A phenylalanine on one of the target's helices sits in the middle of the patch covered by the binder's second helix, with a leucine, an aspartate and another phenylalanine pressed against its ring. The target is an ArsR family transcriptional regulator from an unclassified Halorubrum, possibly just one domain of it, and the binder is a two-helix miniprotein of 63 residues.

Target sequence: MMGSDPDIETWIEHTSPFERVWSVIQPASEPRSANWVASEAVVAEETAQTHLDQLVEVGVLVADTDTDPITYTTDPIYQRFQTIRELLAEHDRDGLEQLKADLQAQISAWQAQYGVNSPAALREQATTEPDSEKTSSLRRTAADWELVEYRVTVVDQVLRNYDTYRSAVSP

Starting binder: SDREELRRARRAFRRANRRLTRALDDGDGPGGWASLSPEQRERLLRRFDRAARRFMRAYEAVA

Predicted structure:
Amino acid sequence: MMGSDPDIETWIEHTSPFERVWSVIQPASEPRSANWVASEAVVAEETAQTHLDQLVEVGVLVADTDTDPITYTTDPIYQRFQTIRELLAEHDRDGLEQLKADLQAQISAWQAQYGVNSPAALREQATTEPDSEKTSSLRRTAADWELVEYRVTVVDQVLRNYDTYRSAVSP
Amino acid sequence: SDREELRRARRAFRRANRRLTRALDDGDGPGGWASLSPEQRERLLRRFDRAARRFMRAYEAVA
């Protein structure tokens, strides 16, 4: 009971349409249409469209106008800065050094397990795999590996300029 | 008014975002990130952070 309709009704009552649209699109792992966002955010499609377009105008989101329907994702530069903000909120320099080491250890483990040095090489391995379940697993692992590599890049960027980023980011 | 603040916040964020984006895209070239001093990088990042937060607050106040 407590995780269903009452939770949704409470969320709707305590949030604005924009807050719901933002909460849905910000963490989305792949491009999403205005219709999908509207359904998830419990708003009219026209309302979702308006907010998404406003966020594109200022550079928070990017729209792919070559798809039908148009799809939206978080702008890569904006997303990187939000990642930096979160990292600095959760870690000091020593914490970031440890996080970097942990992420690199994970990459090393994948390299050893599959005998390849990159997620691209792992995807290549998947193309020659006759077992469909193993192919899907390799592709998922390659995607996870790409995300970890991205996070290492961002953590490394923050560490190389730690005092600058710490000083620039307001509480 | 809230509408006037939103207009100002939108312009400020678009400007700050464009400047940060250009610096990152230009990379090692003139005006690119690698050629900026630590002070210039801090100012660019601070302006982006402040403008983004100002815009989101102003937008929420109107939306």
């Amino acid at each position: 009971m407590m995780g269903s309709d009452p939770d949704i009704e409470t969320w709707i009552e305590h949030t604005s349409p924009f807050e719901r649209v933002w909460s849905v699109i910000q963490p989305a792992s792949e491009p999403r249409s205005a219709n999908w966002v509207a359904s998830e955010a419990v708003v009219a499609e026209e309302t979702a469209q308006t907010h998404l377009d406003q966020l594109v105008e200022v550079g928070v989101l990017v729209a792919d106008t070559d798809t039908d329907p148009i799809t939206y994702t978080t702008d890569p530069i904006y997303q990187r800065f939000q990642t930096i903000r979160e990292l600095l909120a959760e870690h000091d320099r020593d914490g970031l050094e440890q996080l970097k080491a942990d992420l690199q250890a994970q990459i090393s483990a994948w390299q050893a397990q599959y005998g390849v040095n990159s997620p691209a090489a792992l995807r290549e391995q998947a193309t020659t795999e006759p077992d469909s379940e193993k192919t899907s697993s390799l592709r998922r692992t390659a995607a996870d590996w790409e995300l970890v590599e991205y996070r290492v890049t961002v953590v490394d960027q923050v560490l190389r300029n730690y005092d600058t980023y710490r000083s620039a980011v307001s509480p | 008014s809230d509408r006037e603040e939103l207009r100002r916040a939108r312009r400020a964020f678009r400007r700050a975002n464009r400047r940060l984006t250009r610096a990152l895209d230009d990379g090692d070239g003139p005006g690119g990130w690698a050629s900026l001093s630590p002070e210039q990088r801090e100012r660019l990042l601070r302006r982006f952070d402040r403008a983004a937060r100002r815009f989101m607050r102003a937008y929420e106040a109107v939306a």

Every structure and every effect on binding described here is a computational prediction, not a measurement. Each mutant is built on the best design so far, called the parent, and compared with it.

We begin with L24E, on the binder's first helix, where the leucine rests against the target's I77. If we introduce L24E, what we see is much tighter predicted binding. The glutamate forms a salt bridge with the target's R80, and the binder's R53 gains a hydrogen bond to the backbone of target S170. The position lies within reach of both a hydrophobic side chain and a positive charge, and pairing with the charge appears to be worth more. This mutant becomes the parent.

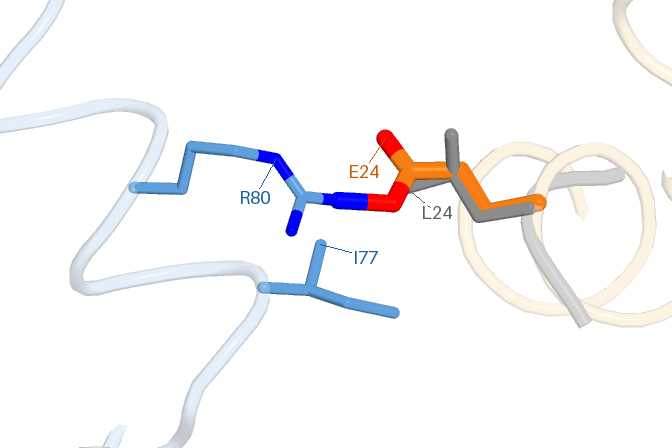
L24E beside I77 and R80, with the old side chain in gray, the new one in orange and target residues in blue. Each close-up shows one of several predicted models, with close polar atoms joined by dashes; only those that persist from model to model count as bonds in the text.

Next come N17K and R41K together. The binder's N17 hydrogen-bonds to the backbone of target V58, and its R41 to target N161. Provided both mutations are present, the binder's hold on the target is predicted to tighten. K17 lies against the target's G59 and D75 and forms a salt bridge with D75, while K41 only grazes N161 and T164. The new charge pair is the likelier source of the gain, though neither mutation is tested alone. Both are carried forward.

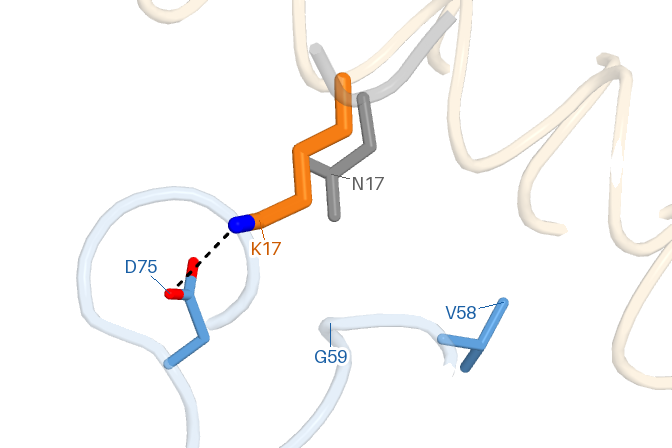
N17K with the target's V58, G59 and D75.

E42M changes a second-helix glutamate that leans on the target's S167 and A168. Status of E42M: predicted affinity retained from the parent. Methionine touches the same two residues, which suggests that this contact does not depend on a negative charge. The parent stays as it is.

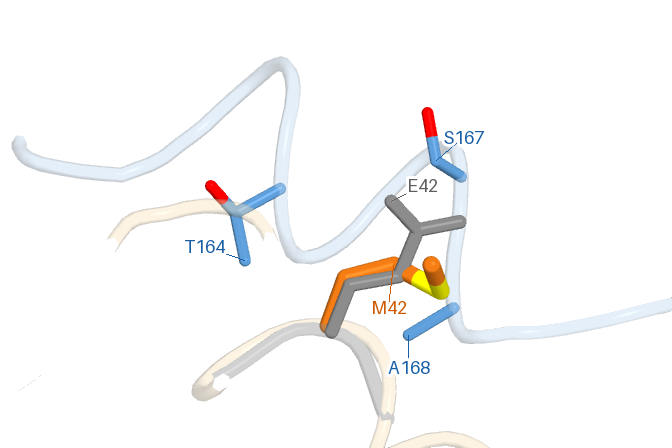
E42M with the target's T164, S167 and A168.

R50Y replaces a second-helix arginine that has no lasting contact with the target. With R50Y, the binder is likely on par with the parent. The tyrosine finds no steady partner either, and an aromatic ring presumably adds little without a surface to lie on. R50 stays.

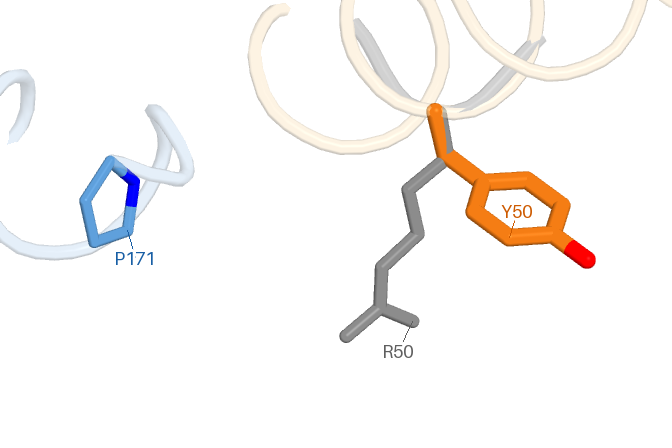
R50Y with the target's P171.

K17E and M56R alter one residue on each helix. In the parent, K17 pairs with the target's D75, and M56 nestles against the target's F18, W22 and V60. If we introduce both, the prediction is far looser binding. The mutant cannot be placed on the target with confidence, so there are no new contacts to read. Either mutation could be responsible, since one would set an acid beside an acid and the other would push a charge into a hydrophobic patch. Neither is kept.

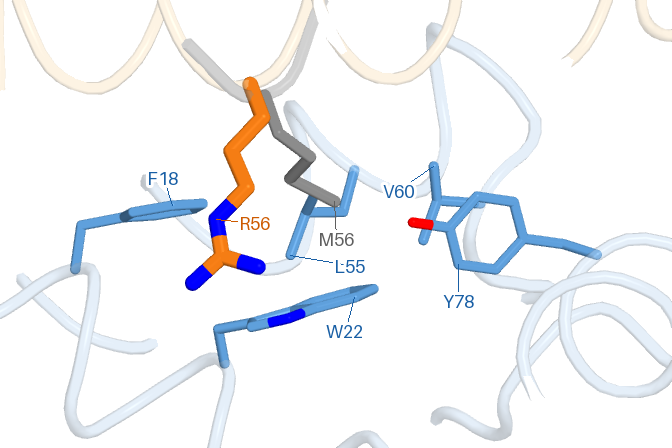
M56R with the target's F18, W22, L55, V60 and Y78.

Now consider R14D with K41Y. The binder's R14 forms a salt bridge with target E57 and lies against V58, while its K41 brushes target N161 and T164. Provided this pair is present, the modelled hold loosens greatly. D14 has no steady contact, and Y41 merely skims the target's T164 and Y165. Position 41 is peripheral with either side chain, so the more plausible cause is R14D, which trades a salt bridge for a short acid of the same charge as E57. The pair is dropped.

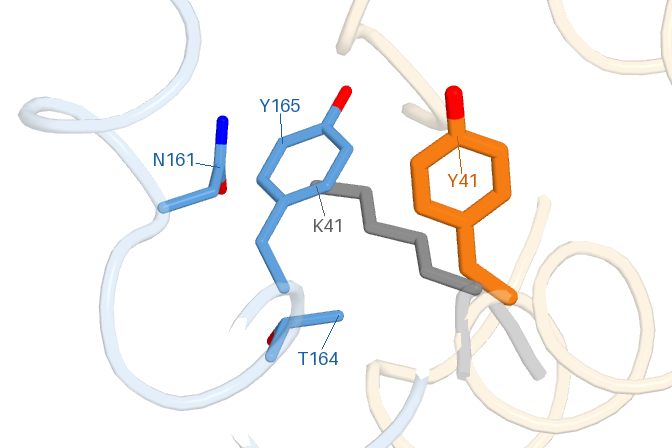
K41Y with the target's N161, T164 and Y165.

M56F puts an aromatic ring in place of the methionine that touches the target's F18, W22 and V60. Status of M56F: computed affinity about the same as the parent's. Phenylalanine keeps all three partners and also reaches target L55. The patch seems to accept either hydrophobic side chain, and the extra contact brings no clear benefit. M56 remains.

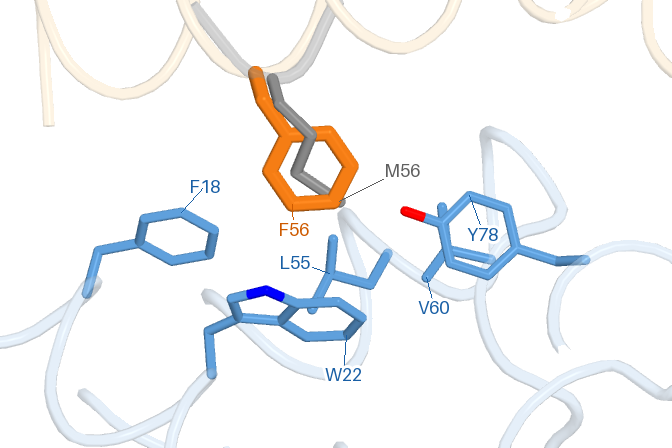
M56F with the target's F18, W22, L55, V60 and Y78.

L45Q changes the second-helix leucine that fits among the target's F81, Y165 and A168, F81 being the phenylalanine we opened with. L45Q gives what is likely a poorer binder than the parent. Glutamine still touches F81 and Y165, and even hydrogen-bonds to Y165, but it loses A168, and the binder's E42 slips off S167 and A168. One hydrogen bond probably cannot repay the cost of placing a polar amide in these nonpolar surroundings. We keep the leucine.

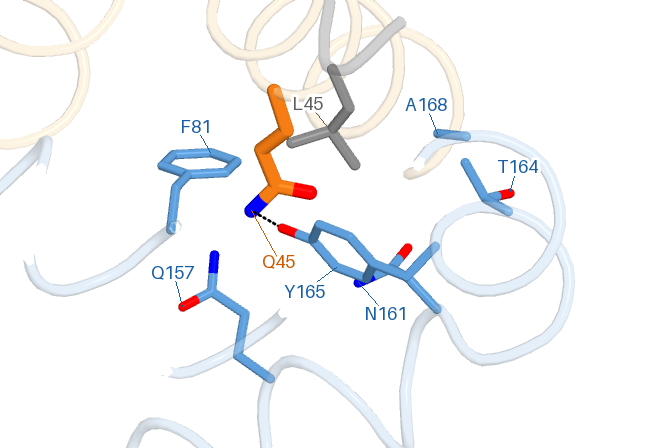
L45Q with the target's F81, Q157, N161, T164, Y165 and A168.

R10L and Y59L arrive together. The binder's R10 hydrogen-bonds to target Q54, pairs with E57 and touches V58. Its Y59 lies against the target's F18, H51 and Q54, with a hydrogen bond to H51. If we introduce the two leucines, we see much weaker predicted binding. L10 keeps only V58, and L59 settles against F18 and W22, away from H51 and Q54. Both polar anchors at this end of the interface go at once, which may explain the size of the loss, but their shares cannot be separated here. The parent is unchanged.

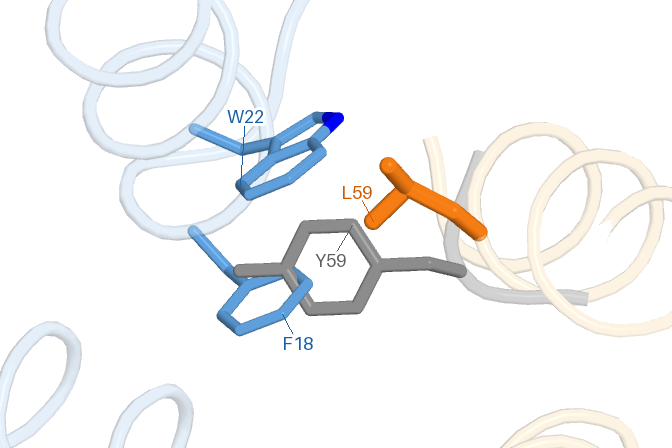
Y59L with the target's F18 and W22, the old binder laid onto the new pose.

L20A shortens a first-helix leucine that rests on the target's I77. Provided L20A is present, the binder's hold is expected to loosen. Alanine hardly reaches I77, and although the binder's E24 now touches that residue, it apparently does not compensate. Position 20 seems to need enough hydrophobic bulk to span the gap, so L20 stays.

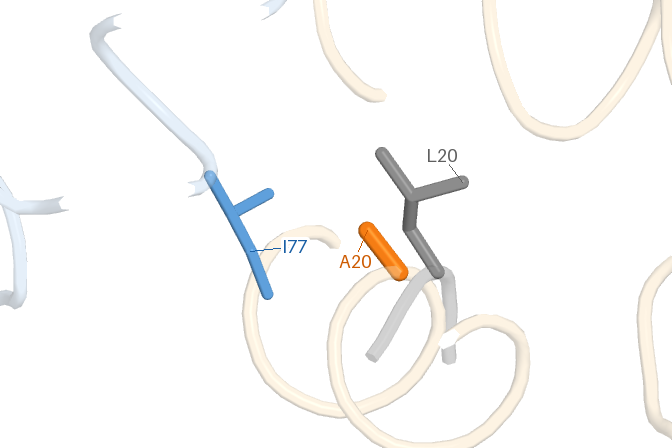
L20A with the target's I77.

The next mutant combines E42R and E60T. The binder's E42 leans on target S167 and A168, while its E60 touches target F18 and sits near the like charge of E19. Status of the pair: predicted affinity retained. R42 hydrogen-bonds to S167 and still touches A168, and T60 only grazes F18 and E19. Position 42 again looks indifferent to charge, while at position 60 any relief from repulsion may be offset by lost packing. Neither mutation is adopted.

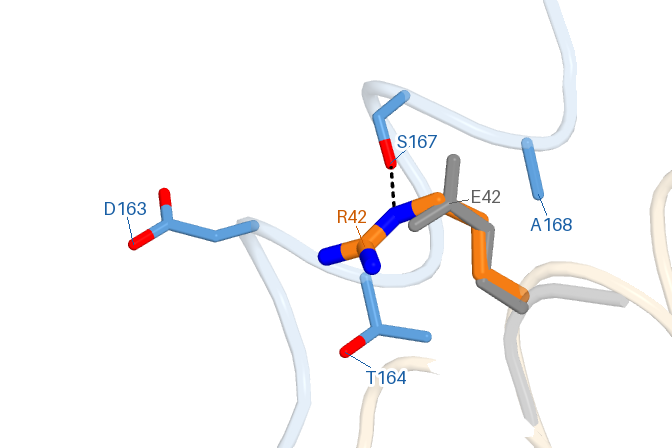
E42R with the target's D163, T164, S167 and A168.

F48Y adds a hydroxyl to the second-helix ring that sits against the target's I77, Y78 and F81. F48Y yields what is likely a better binder than the parent. The tyrosine stays on I77 and F81 and hydrogen-bonds to the backbone of Y78. Nearby, the binder's A52 comes into contact with Y78, and its L20 shifts from I77 to F81. The gain plausibly comes from adding a polar bond while keeping the aromatic ring, in contrast to L45Q, where the bond came at the expense of a hydrophobic side chain. This mutant is the new parent.

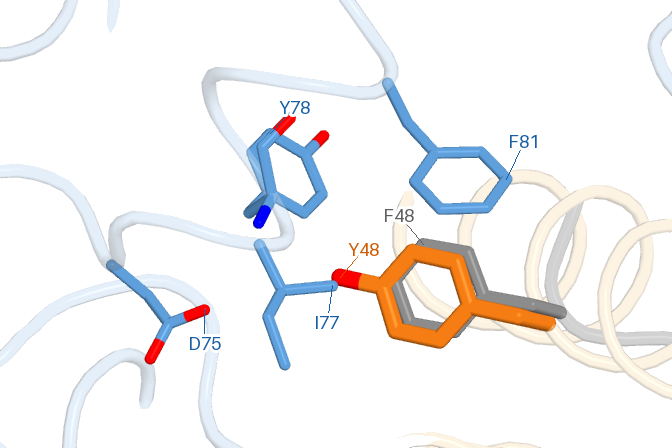
F48Y with the target's D75, I77, Y78 and F81.

D49N and F55E both lie on the second helix. D49 forms a salt bridge with target R85, hydrogen-bonds to the backbone of S170 and touches F81 and V169, while F55 covers the target's V58 and V60. If we introduce both mutations, the computed binding is looser. N49 keeps F81 but has only a hydrogen bond to R85, and E55 touches V58 alone. The binder's R10 also loses its bonds to Q54 and E57. Removing the charge pair and putting an acid on the valines could each contribute, and both mutations are discarded.

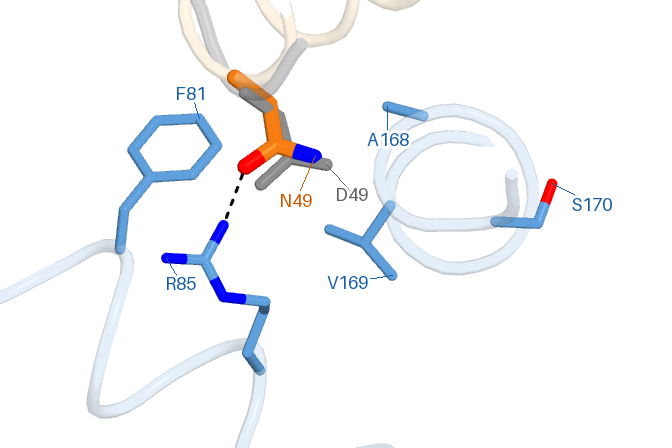
D49N with the target's F81, R85, A168, V169 and S170.

R10M replaces the arginine that bonds to the target's Q54 and E57. Provided R10M is present, the modelled grip holds steady. Methionine gives up those bonds and lies against Q54 and V58 instead, so packing may substitute for them. This hints that Y59L did most of the harm in the double leucine mutant, although methionine and leucine need not behave alike. The parent keeps R10.

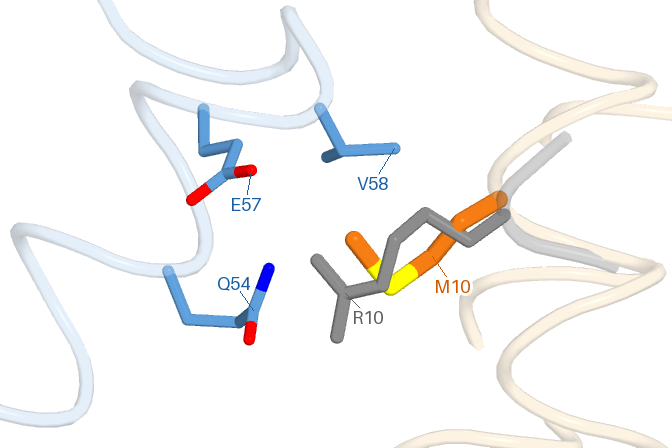
R10M with the target's Q54, E57 and V58.

A63E changes the binder's C-terminal residue, which lies just beyond the second helix and touches target F18. Status of A63E: expected affinity level with the parent's. The glutamate keeps that contact and adds hydrogen bonds to the target's S16 and the backbone of F18. Such bonds may count for little at a mobile chain end, where water competes for them. A63 stays.

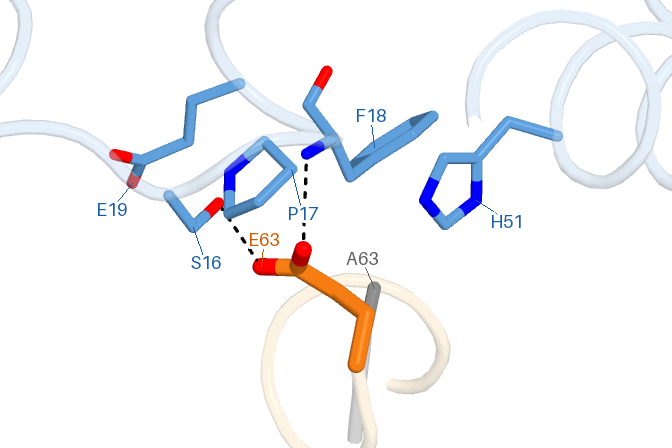
A63E with the target's S16, P17, F18, E19 and H51.

D49M and R53Q change two residues that face the target's C-terminal tail. D49 pairs with target R85, bonds to the backbone of S170 and touches F81 and V169. R53 bonds to the backbones of S170 and P171, though it sits near the like charge of R85. With D49M and R53Q, the binder is likely poorer than the parent. M49 keeps only the packing on F81 and V169, and Q53 scarcely touches R85. Losing the salt bridge and these backbone bonds seems to outweigh any relief from repulsion, so neither mutation is kept. Both mutants that remove the charge at position 49 fare worse, but each carries a second mutation.

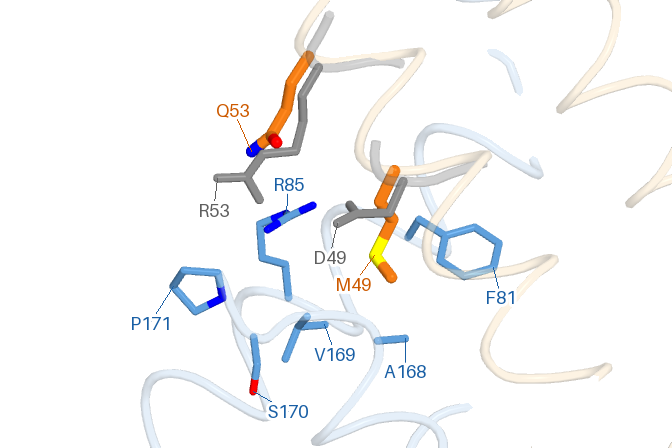
D49M and R53Q with the target's F81, R85, A168, V169, S170 and P171.

The best design overall carries N17K, L24E, R41K and F48Y. It is predicted to bind far better than the starting binder, with a confidently modelled interface.

Final binder: SDREELRRARRAFRRAKRRLTRAEDDGDGPGGWASLSPEQKERLLRRYDRAARRFMRAYEAVA

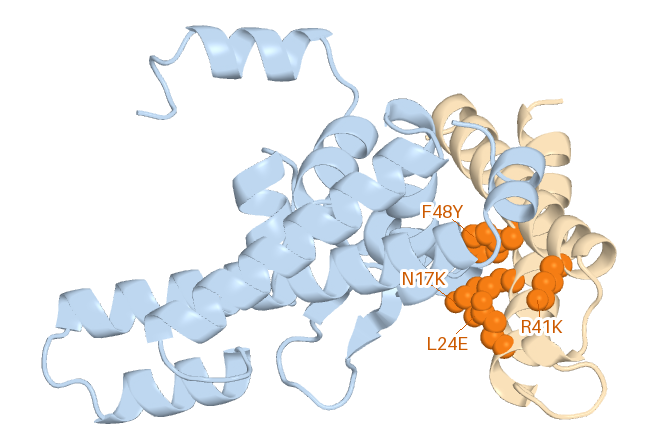
The whole final complex, with the target in pale blue, the binder in pale orange and the side chains that differ from the start as orange spheres.

For this target, the predictions favor a hydrophobic center bordered by matched charges. Around the target's I77, Y78 and F81, they favor leucines at binder positions 20 and 45 and a tyrosine at 48 that can bond to the backbone. At the target's F18 and W22, binder position 56 takes methionine or phenylalanine. The best design also has F13 and F55 covering the target's valines, and Y59 bonded to target H51.

Among the charges, the clearest preference is for glutamate at binder position 24, facing target R80. Double mutants give less direct support to the binder's K17 facing D75, R14 facing E57, D49 facing R85 and R53 holding the target's tail. Binder positions 10, 42, 50, 60 and 63 tolerate some change without predicted gain. The predictions argue against shrinking the central hydrophobic side chains or making them polar, and against removing or reversing the charges at binder positions 14, 17 and 49.